Antibody side chains against a bacterial single-stranded DNA-binding protein

A tryptophan on a target strand, with an antibody light-chain loop gathered around its ring, is the landmark of this site. The target is the single-stranded DNA-binding protein of Pseudomonadota, and the binder is an antibody Fv.

Target sequence: MGLNKFLFTGNLTRDAEIASTTGDRARALIRLAVNDVWTDEQGQRHERANFFNITVWGSDAENAAKYLGKGSLIFVEGRLASTEWEKDGEKRYGTDLVATQIQYVDTKKPGSDNA

Starting design: VH: QVQLVQSGAEVKKPGSSVKVSCKASGGSFSNSAIGWVRQAPGQGLEWVGSVIVRSGETNYARKFQGRVTITADKSSNIAYMELTSLRFEDTAVYYCARIKLEEVYGDLYDPNNFFDVWGQGTTVTVSS VL: QSALTQPPSASGSPGQSVTISCTGTYNDIWRYAFVSWYQQHAGKVPKLMIFEVSKRPSGVPDRFSGSKSGNTASLTVSGLQAEDEADYYCSSEDDGPYTWVFGGGTKLTVL

Computed backbone of the complex, before any changes:
């Protein structure tokens, strides 16, 4: 048995939305900008955003779609899941990020983007 | 009111090269990626490749890898697509199209995944 | 090289609804919200009608709608009008970030 966790604090780059429904279970997608900050050897400060797509299930998905618009700040804990599919007879591989807990730190209403 | 204006039609022989230009106006070129999509006569749309203007990073469809070069000149607001070793099946209308980068913070941008503005197209005819 | 499957044609009478399907892989359709739809009238340039599965750009009538179920996305044109006669293409991300694939296109005829 191993440790499988990610921990992010970041801002949504788009409104959270219900992406699909599988059976009775809602699914939402969150696109999150997670900012890296470092200082180079000359003392100059740098920033770089990483952009992650995070899957959210169930009532958390419904709540995310209702309350989390572009610019919302969240803390998210979750797990990585390996995935595979076939295309043109060949296997393809990916890694999904699946939220297990979301804290709503500073929310922006969906559809409120003015720029 | 972003607009993309492409260079004029080209007639080329097999084995030669073509370079098509795409000039952006009415918006920020630096906050864009430019994709190239072609359409052979009577056929559908086919993605050729793209460039992220800020970084110069490119992606090419596997079919065109090794024959296509896509560049962007930030100073002139022009993107280019060059296709070499032309074949008869390269006869098509070549469109440039913009992908907008969404501002997250003042200097951080997240590219969209769709083409919101299209150029008028450039007809490239490969004939002997 | 198209990874997305569309019916080659669709038709409807004025006032009816028509749905055009777009089927792909898990990565193309279900995994993320990357599906977009383009309208192309004969001899004209493509125009974005739907992005991120279901969103409409400014100026696109609300009788155009998009959705997905499993690995199939759908464009629905309700209240069909003569000017809706055109070719329709779906698009989504291919095998890497910022790479695209188009469907083969659907010719919509208004009867």
């Amino acid at each position: 048995m191993g440790l499988n966790k990610f921990l992010f604090t970041g801002n949504l780059t788009r409104d959270a939305e219900i992406a699909s429904t599988t059976g009775d279970r809602a699914r939402a997608l969150i696109r999150l900008a997670v900012n890296d900050v470092w200082t180079d050897e000359q003392g100059q400060r740098h920033e770089r955003a990483n952009f992650f797509n995070i899957t959210v299930w169930g009532s958390d998905a419904e709540n995310a779609a209702k309350y989390l618009g572009k610019g919302s700040l969240i803390f998210v804990e979750g797990r990585l899941a390996s995935t595979e599919w076939e295309k043109d007879g060949e296997k393809r591989y990916g890694t999904d990020l699946v939220a297990t807990q979301i804290q709503y730190v500073d929310t922006k209403k969906p559809g409120s983007d003015n720029a | 009111q972003v607009q993309l204006v492409q260079s004029g039609a080209e007639v080329k022989k097999p084995g030669s090269s073509v370079k098509v230009s795409c000039k952006a106006s009415g918006g920020s070129f630096s906050n864009s990626a430019i994709g190239w999509v072609r359409q052979a006569p009577g056929q559908g749309l086919e993605w050729v490749g793209s460039v992220i203007v800020r970084s110069g990073e490119t992606n090419y469809a596997r079919k065109f890898q090794g024959r296509v070069t896509i560049t962007a000149d930030k100073s002139s607001n022009i993107a280019y697509m060059e296709l070499t070793s032309l074949r008869f099946e390269d006869t098509a209308v070549y469109y440039c199209a913009r992908i907008k980068l969404e501002e997250v913070y003042g200097d951080l941008y997240d590219p969209n995944n769709f083409f919101d503005v299209w150029g008028q197209g450039t007809t490239v005819t490969v004939s002997s | 090289q198209s990874a997305l499957t569309q019916p080659p044609s669709a038709s409807g009478s004025p006032g009816q609804s028509v749905t055009i399907s777009c089927t792909g892989t898990y990565n193309d359709i279900w995994r993320y919200a990357f599906v977009s739809w383009y309208q192309q009238h004969a001899g004209k340039v493509p125009k974005l009608m739907i992005f991120e599965v279901s969103k409409r750009p400014s100026g696109v009538p609300d009788r155009f709608s998009g959705s997905k179920s499993g690995n199939t996305a759908s464009l629905t044109v309700s209240g069909l009008q003569a000017e809706d006669e055109a070719d329709y293409y779906c698009s989504s991300e291919d095998d890497g970030p910022y790479t695209w694939v188009f469907g083969g296109g659907t010719k919509l005829t208004v009867l």

Antibody residues carry H: or L: for the heavy or light chain, numbered sequentially along each; target residues have no prefix. Nothing here is measured: the structures are computed, and each effect on binding is judged from how a structure prediction rates the interface. Each variant builds on the current lead, initially the starting design.

Variant 1. Problem: H:Y105 in CDR-H3 rests on N11, and L:D94 in CDR-L3 forms a salt bridge with K87. What do H:Y105->Q and L:D94->E do? Solution: Predicted affinity is lower, so the starting design stays. The glutamine hydrogen-bonds to N11 and the glutamate keeps the bridge, but K87 trades L:D95 for L:D28, and L:Y26 leaves W85. This rearrangement or the missing ring may be responsible.

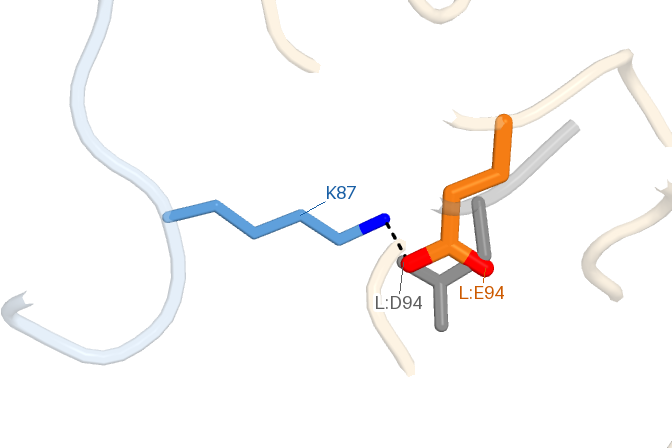
L:D94->E beside K87, with the old side chain gray, the new one orange and target residues blue. Throughout, dashed lines are the polar contacts of just the one model drawn; the text follows the consensus of the predictions, so the two can differ.

Variant 2. Problem: H:L108 in CDR-H3 touches A49, while L:W30 in CDR-L1 lies against S20 and R27, its backbone hydrogen-bonded to R27. How do H:L108->V and L:W30->Y fare? Solution: This variant is expected to be a stronger binder and becomes the current lead. The valine meets both A49 and F51; the tyrosine gives up S20 but holds R27 as before. A branched hydrophobic side chain plausibly suits the F51 ring, though either swap could supply the gain.

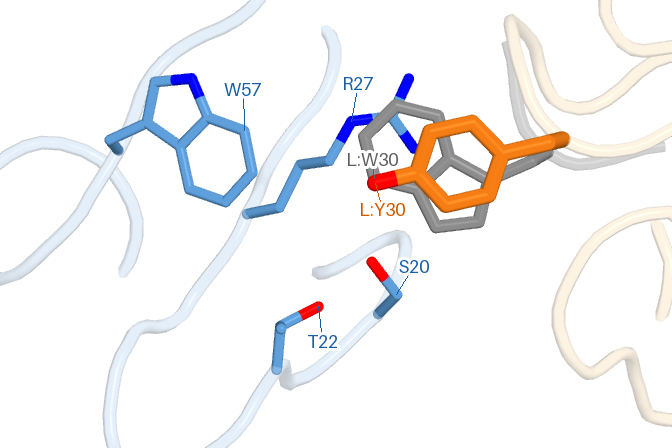
L:W30->Y among S20, T22, R27 and W57.

Variant 3. Problem: In CDR-L1, L:Y30 holds R27, and L:Y32 leans on L29 and N53. What follows from L:Y30->W with L:Y32->F? Solution: The pair is predicted to destabilize the complex greatly and is dropped. The tryptophan takes over L29 and N53, leaving the phenylalanine without a lasting partner. Since tryptophan sits by R27 in the starting design, losing the L:Y32 hydroxyl may help upset the loop.

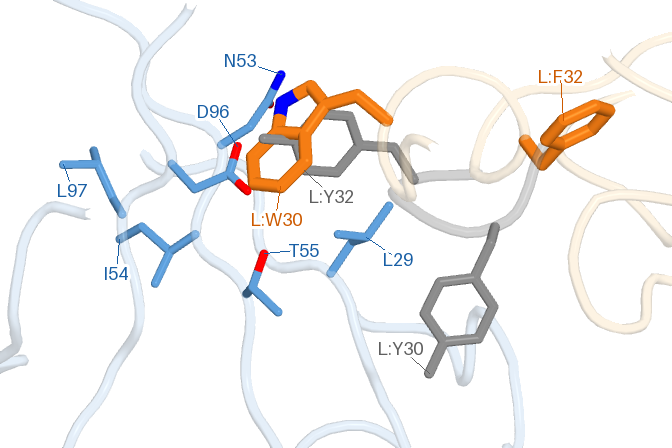
L:Y30->W and L:Y32->F near L29 and N53, with the old binder overlaid on the new pose.

Variant 4. Problem: Framework residue L:F51 touches A115, and L:E52 in CDR-L2 forms a salt bridge with R14. What happens with L:F51->M and L:E52->R? Solution: Predicted affinity is higher, and both swaps join the current lead. The methionine has no persistent target contact. The arginine bridges to E17 and lies along both E17 and R14, while L:Y30 gains T21 and T22. The new pairing and packing may outweigh repulsion from R14, although the methionine's share is unknown.

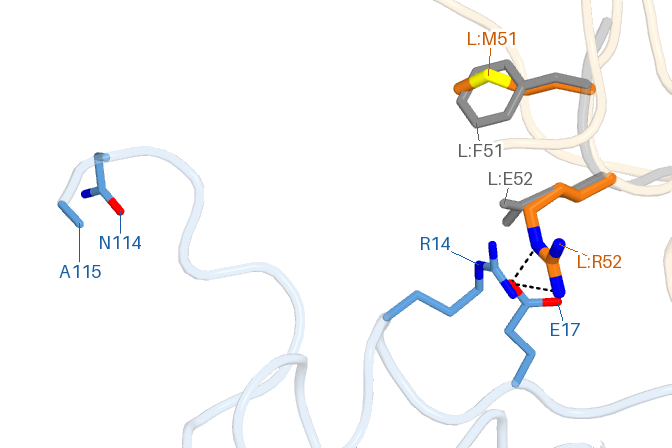
L:E52->R and L:F51->M with R14, E17, N114 and A115.

Variant 5. Problem: H:E102 in CDR-H3 pairs with K70, and L:R52 with E17. What comes of H:E102->D and L:R52->Y? Solution: This variant is expected to be a much weaker binder. The aspartate pairs with R14 instead, and the tyrosine hydrogen-bonds to R14 while touching E17. The antibody shifts, taking L:T25 off W85 and K87. Losing both original salt bridges may let it slide.

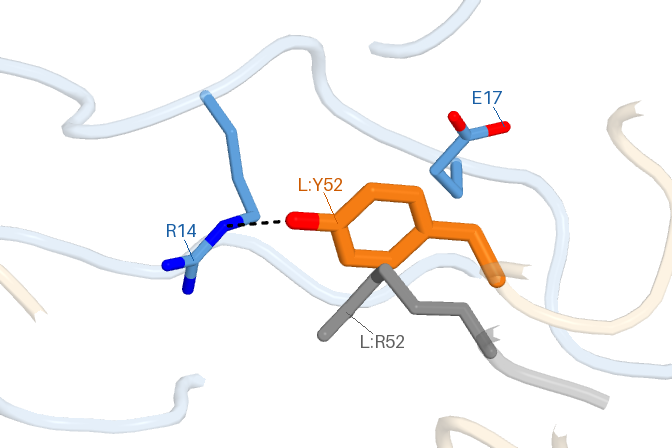
L:R52->Y beside R14 and E17.

Variant 6. Problem: L:Y32 sits against N53, and L:R52 spans R14 and E17. How does the complex respond to L:Y32->L and L:R52->F? Solution: Predicted affinity is far lower. The leucine only grazes L29 and N53, and the phenylalanine keeps R14 but not E17. These nonpolar replacements probably serve the polar partners poorly.

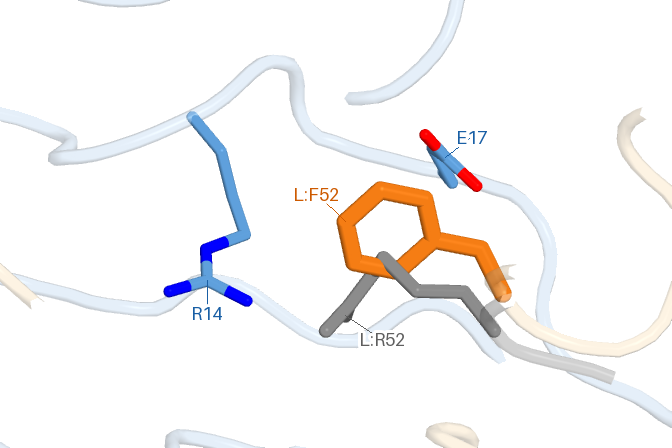
L:R52->F with R14 and E17.

Variant 7. Problem: H:N112 in CDR-H3 brushes R14, and L:N27 in CDR-L1 rests on W85. What do H:N112->V and L:N27->F bring? Solution: They are predicted to destabilize the complex severely. The valine finds no regular partner. The phenylalanine still meets W85, but L:Y30 loses T21 and T22, and L:R31 loses its backbone hydrogen bond to R27. Extra bulk may distort CDR-L1.

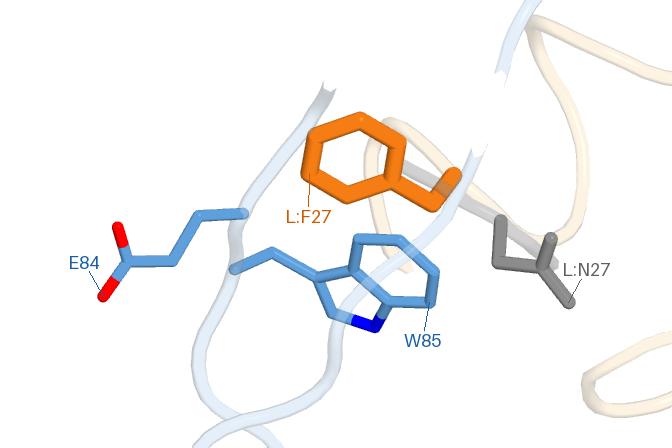
L:N27->F next to E84 and W85.

Variant 8. Problem: L:Y30 covers T21, T22 and R27, while L:Y98 in CDR-L3 just reaches the target's R31. What is the effect of L:Y30->L and L:Y98->L? Solution: A far weaker binder is expected. L:L30 hardly reaches R27, L:L98 has no stable contact, and the antibody settles differently, with L:Y26 off T83. Leucine may lack the broad, flat surface these tyrosines offer.

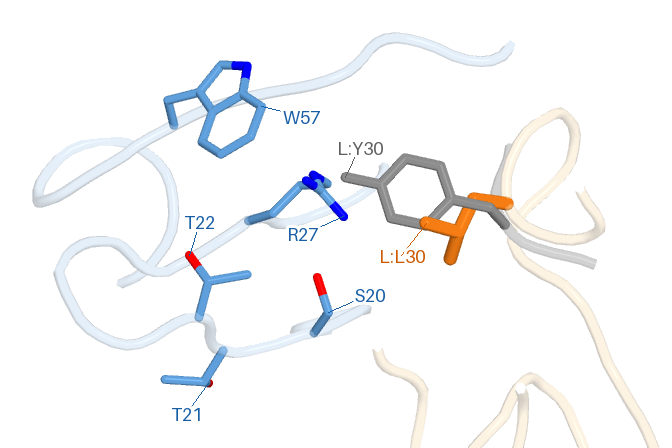
L:Y30->L amid S20, T21, T22, R27 and W57.

Variant 9. Problem: H:Y105 contacts N11, and L:N27 contacts W85. Where do H:Y105->F and L:N27->K take the design? Solution: Predicted affinity is lower. Both replacements keep their partners, and the phenylalanine adds N35, so the contacts do not explain the decline.

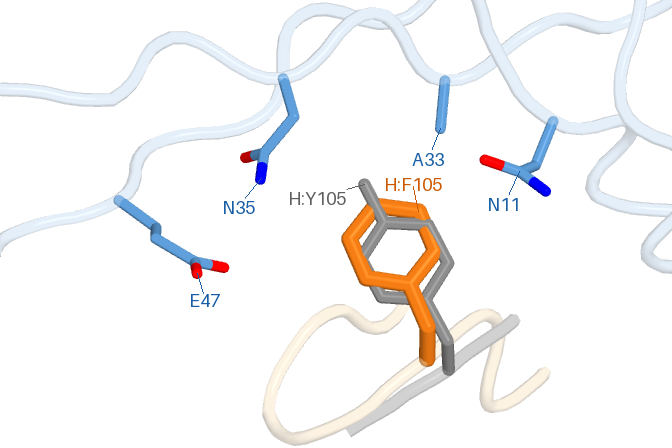
H:Y105->F with N11, A33, N35 and E47.

Variant 10. Problem: H:E102 and L:R52 form salt bridges with K70 and E17, respectively. What results from H:E102->W and L:R52->A? Solution: The swaps are predicted to destabilize the complex sharply. The tryptophan lies against K70 and N114, the alanine scarcely meets E17, and H:E103 loses its backbone hydrogen bond to K70. Added packing and a new bridge from L:K55 to D15 apparently cannot replace the original charge pairs.

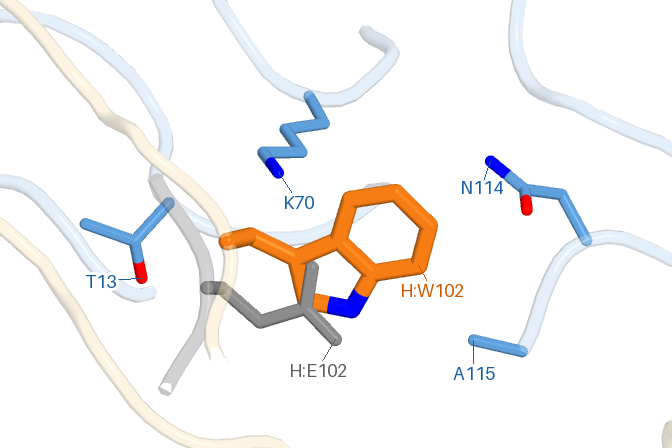
H:E102->W near T13, K70, N114 and A115.

Variant 11. Problem: In CDR-L1, L:Y26 nestles against T83 and W85 and hydrogen-bonds to D96, whereas L:D28 has no consistent target partner. How do L:Y26->K and L:D28->W perform? Solution: Predicted affinity is much lower. The tryptophan reaches K87, but the lysine keeps none of the tyrosine's contacts, and L:T25 leaves W85 and K87. The tyrosine's combination of ring and hydroxyl is probably hard to replace.

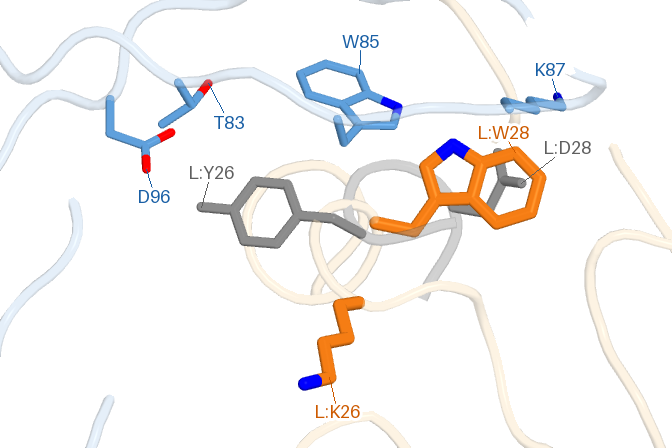
L:Y26->K and L:D28->W with T83, W85, K87 and D96.

Variant 12. Problem: L:A33 in CDR-L1 lightly touches E17 and L29, and L:R52 bridges to E17. What about L:A33->H with L:R52->Q? Solution: This variant is expected to be a weaker binder. The histidine fits against E17, A19 and L29 and hydrogen-bonds to the I18 backbone, but the glutamine only skims R14 and E17. Losing the bridge, along with L:Y30's hold on T21 and T22, may outweigh those additions.

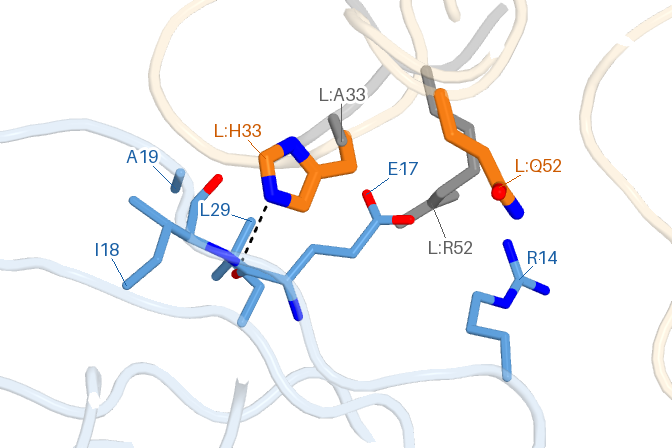
L:A33->H and L:R52->Q among R14, E17, I18, A19 and L29.

Variant 13. Problem: H:N112 makes glancing contact with R14, and L:R52 lies across R14 and E17. What changes with H:N112->G and L:R52->E? Solution: The pair is predicted to destabilize the complex. The glycine has no lasting contact, and the glutamate recovers the R14 bridge but sits near the equally negative E17. As in variant 4, E17 seems the preferable partner, though a second swap again clouds the comparison.

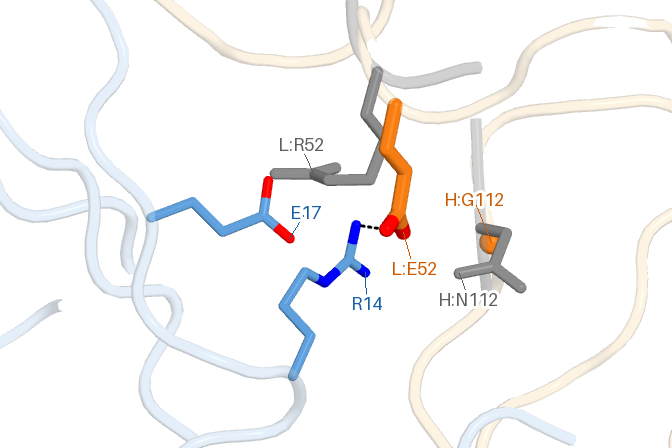
L:R52->E and H:N112->G beside R14 and E17.

Variant 14. Problem: H:V104 in CDR-H3 touches T13. L:R31 in CDR-L1 bridges to D96, hydrogen-bonds to the T95 backbone and bonds to R27 through its own backbone. What do H:V104->A and L:R31->E produce? Solution: Predicted affinity is far lower. No reliable arrangement of the complex emerges, so new contacts cannot be assigned. Repulsion between the glutamate and D96 is a plausible cause, perhaps compounded by reduced packing at T13.

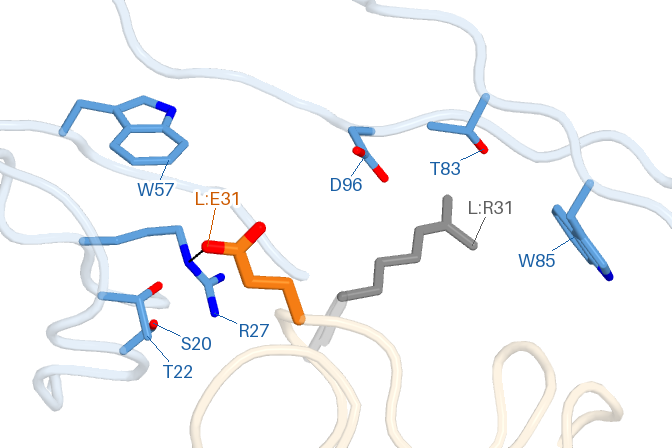
L:R31->E with target residues including R27, W85 and D96.

Variant 15. Problem: H:E102 complements the charge of K70, as L:R52 does that of E17. How do H:E102->D and L:R52->E work together? Solution: A much weaker binder is expected. The aspartate only brushes K70, and the glutamate only brushes R14. The setback exceeds that of variant 13, which shares L:R52->E, suggesting that aspartate is too short to hold K70.

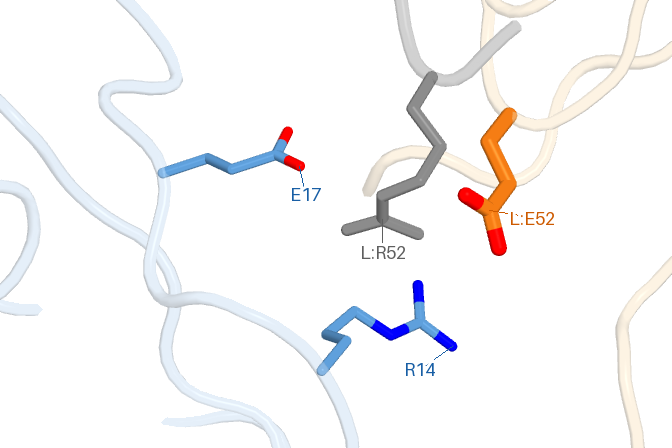
L:R52->E near R14 and E17.

Variant 16. Problem: L:Y32 rests on N53, and L:Y98 grazes the target's R31. What follows L:Y32->R and L:Y98->Q? Solution: They are predicted to destabilize the complex greatly. The arginine makes only faint contact with L29 and N53, the glutamine has no settled partner, and L:Y30 loses T21 and T22. The tyrosines may help shape the light-chain loops as well as touch the target.

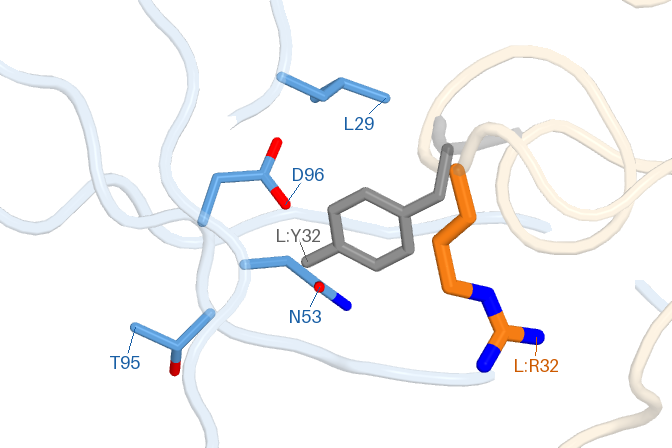
L:Y32->R with L29, N53, T95 and D96.

The best design overall is variant 4, carrying H:L108->V, L:W30->Y, L:F51->M and L:E52->R. Its predicted affinity is far higher than the starting design's, and its interface is modelled with confidence.

Final design: VH: QVQLVQSGAEVKKPGSSVKVSCKASGGSFSNSAIGWVRQAPGQGLEWVGSVIVRSGETNYARKFQGRVTITADKSSNIAYMELTSLRFEDTAVYYCARIKLEEVYGDVYDPNNFFDVWGQGTTVTVSS VL: QSALTQPPSASGSPGQSVTISCTGTYNDIYRYAFVSWYQQHAGKVPKLMIMRVSKRPSGVPDRFSGSKSGNTASLTVSGLQAEDEADYYCSSEDDGPYTWVFGGGTKLTVL

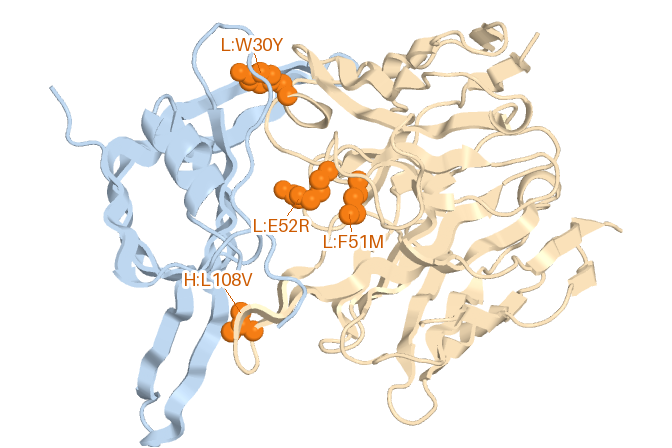
The whole final complex, with the target pale blue, the binder pale orange and side chains that differ from the start as orange spheres.

What does this target want from a binder? Because the swaps come in pairs, preferences at single positions are inferences. In CDR-L1, the predictions favor tyrosines: L:Y26 against T83, W85 and D96, L:Y30 against T21, T22 and R27, and L:Y32 against N53. Compact L:N27 borders W85. In CDR-H3, they favor modest hydrophobic side chains, H:V104 at T13 and H:V108 at A49 and F51, with H:Y105 at N11.

They also favor complementary charges with enough reach: L:R31 for D96, L:R52 for E17 and H:E102 for K70. H:D110, never varied, bridges to the target's R14 and R31, while L:D94 and L:D95 meet the basic patch of K87 and R92. The predictions argue against shortening, neutralizing or reversing the side chains that pair with D96, E17 and K70, replacing the CDR-L1 tyrosines, or adding bulk that wins a local contact while pulling that loop away from T21, T22 or W85.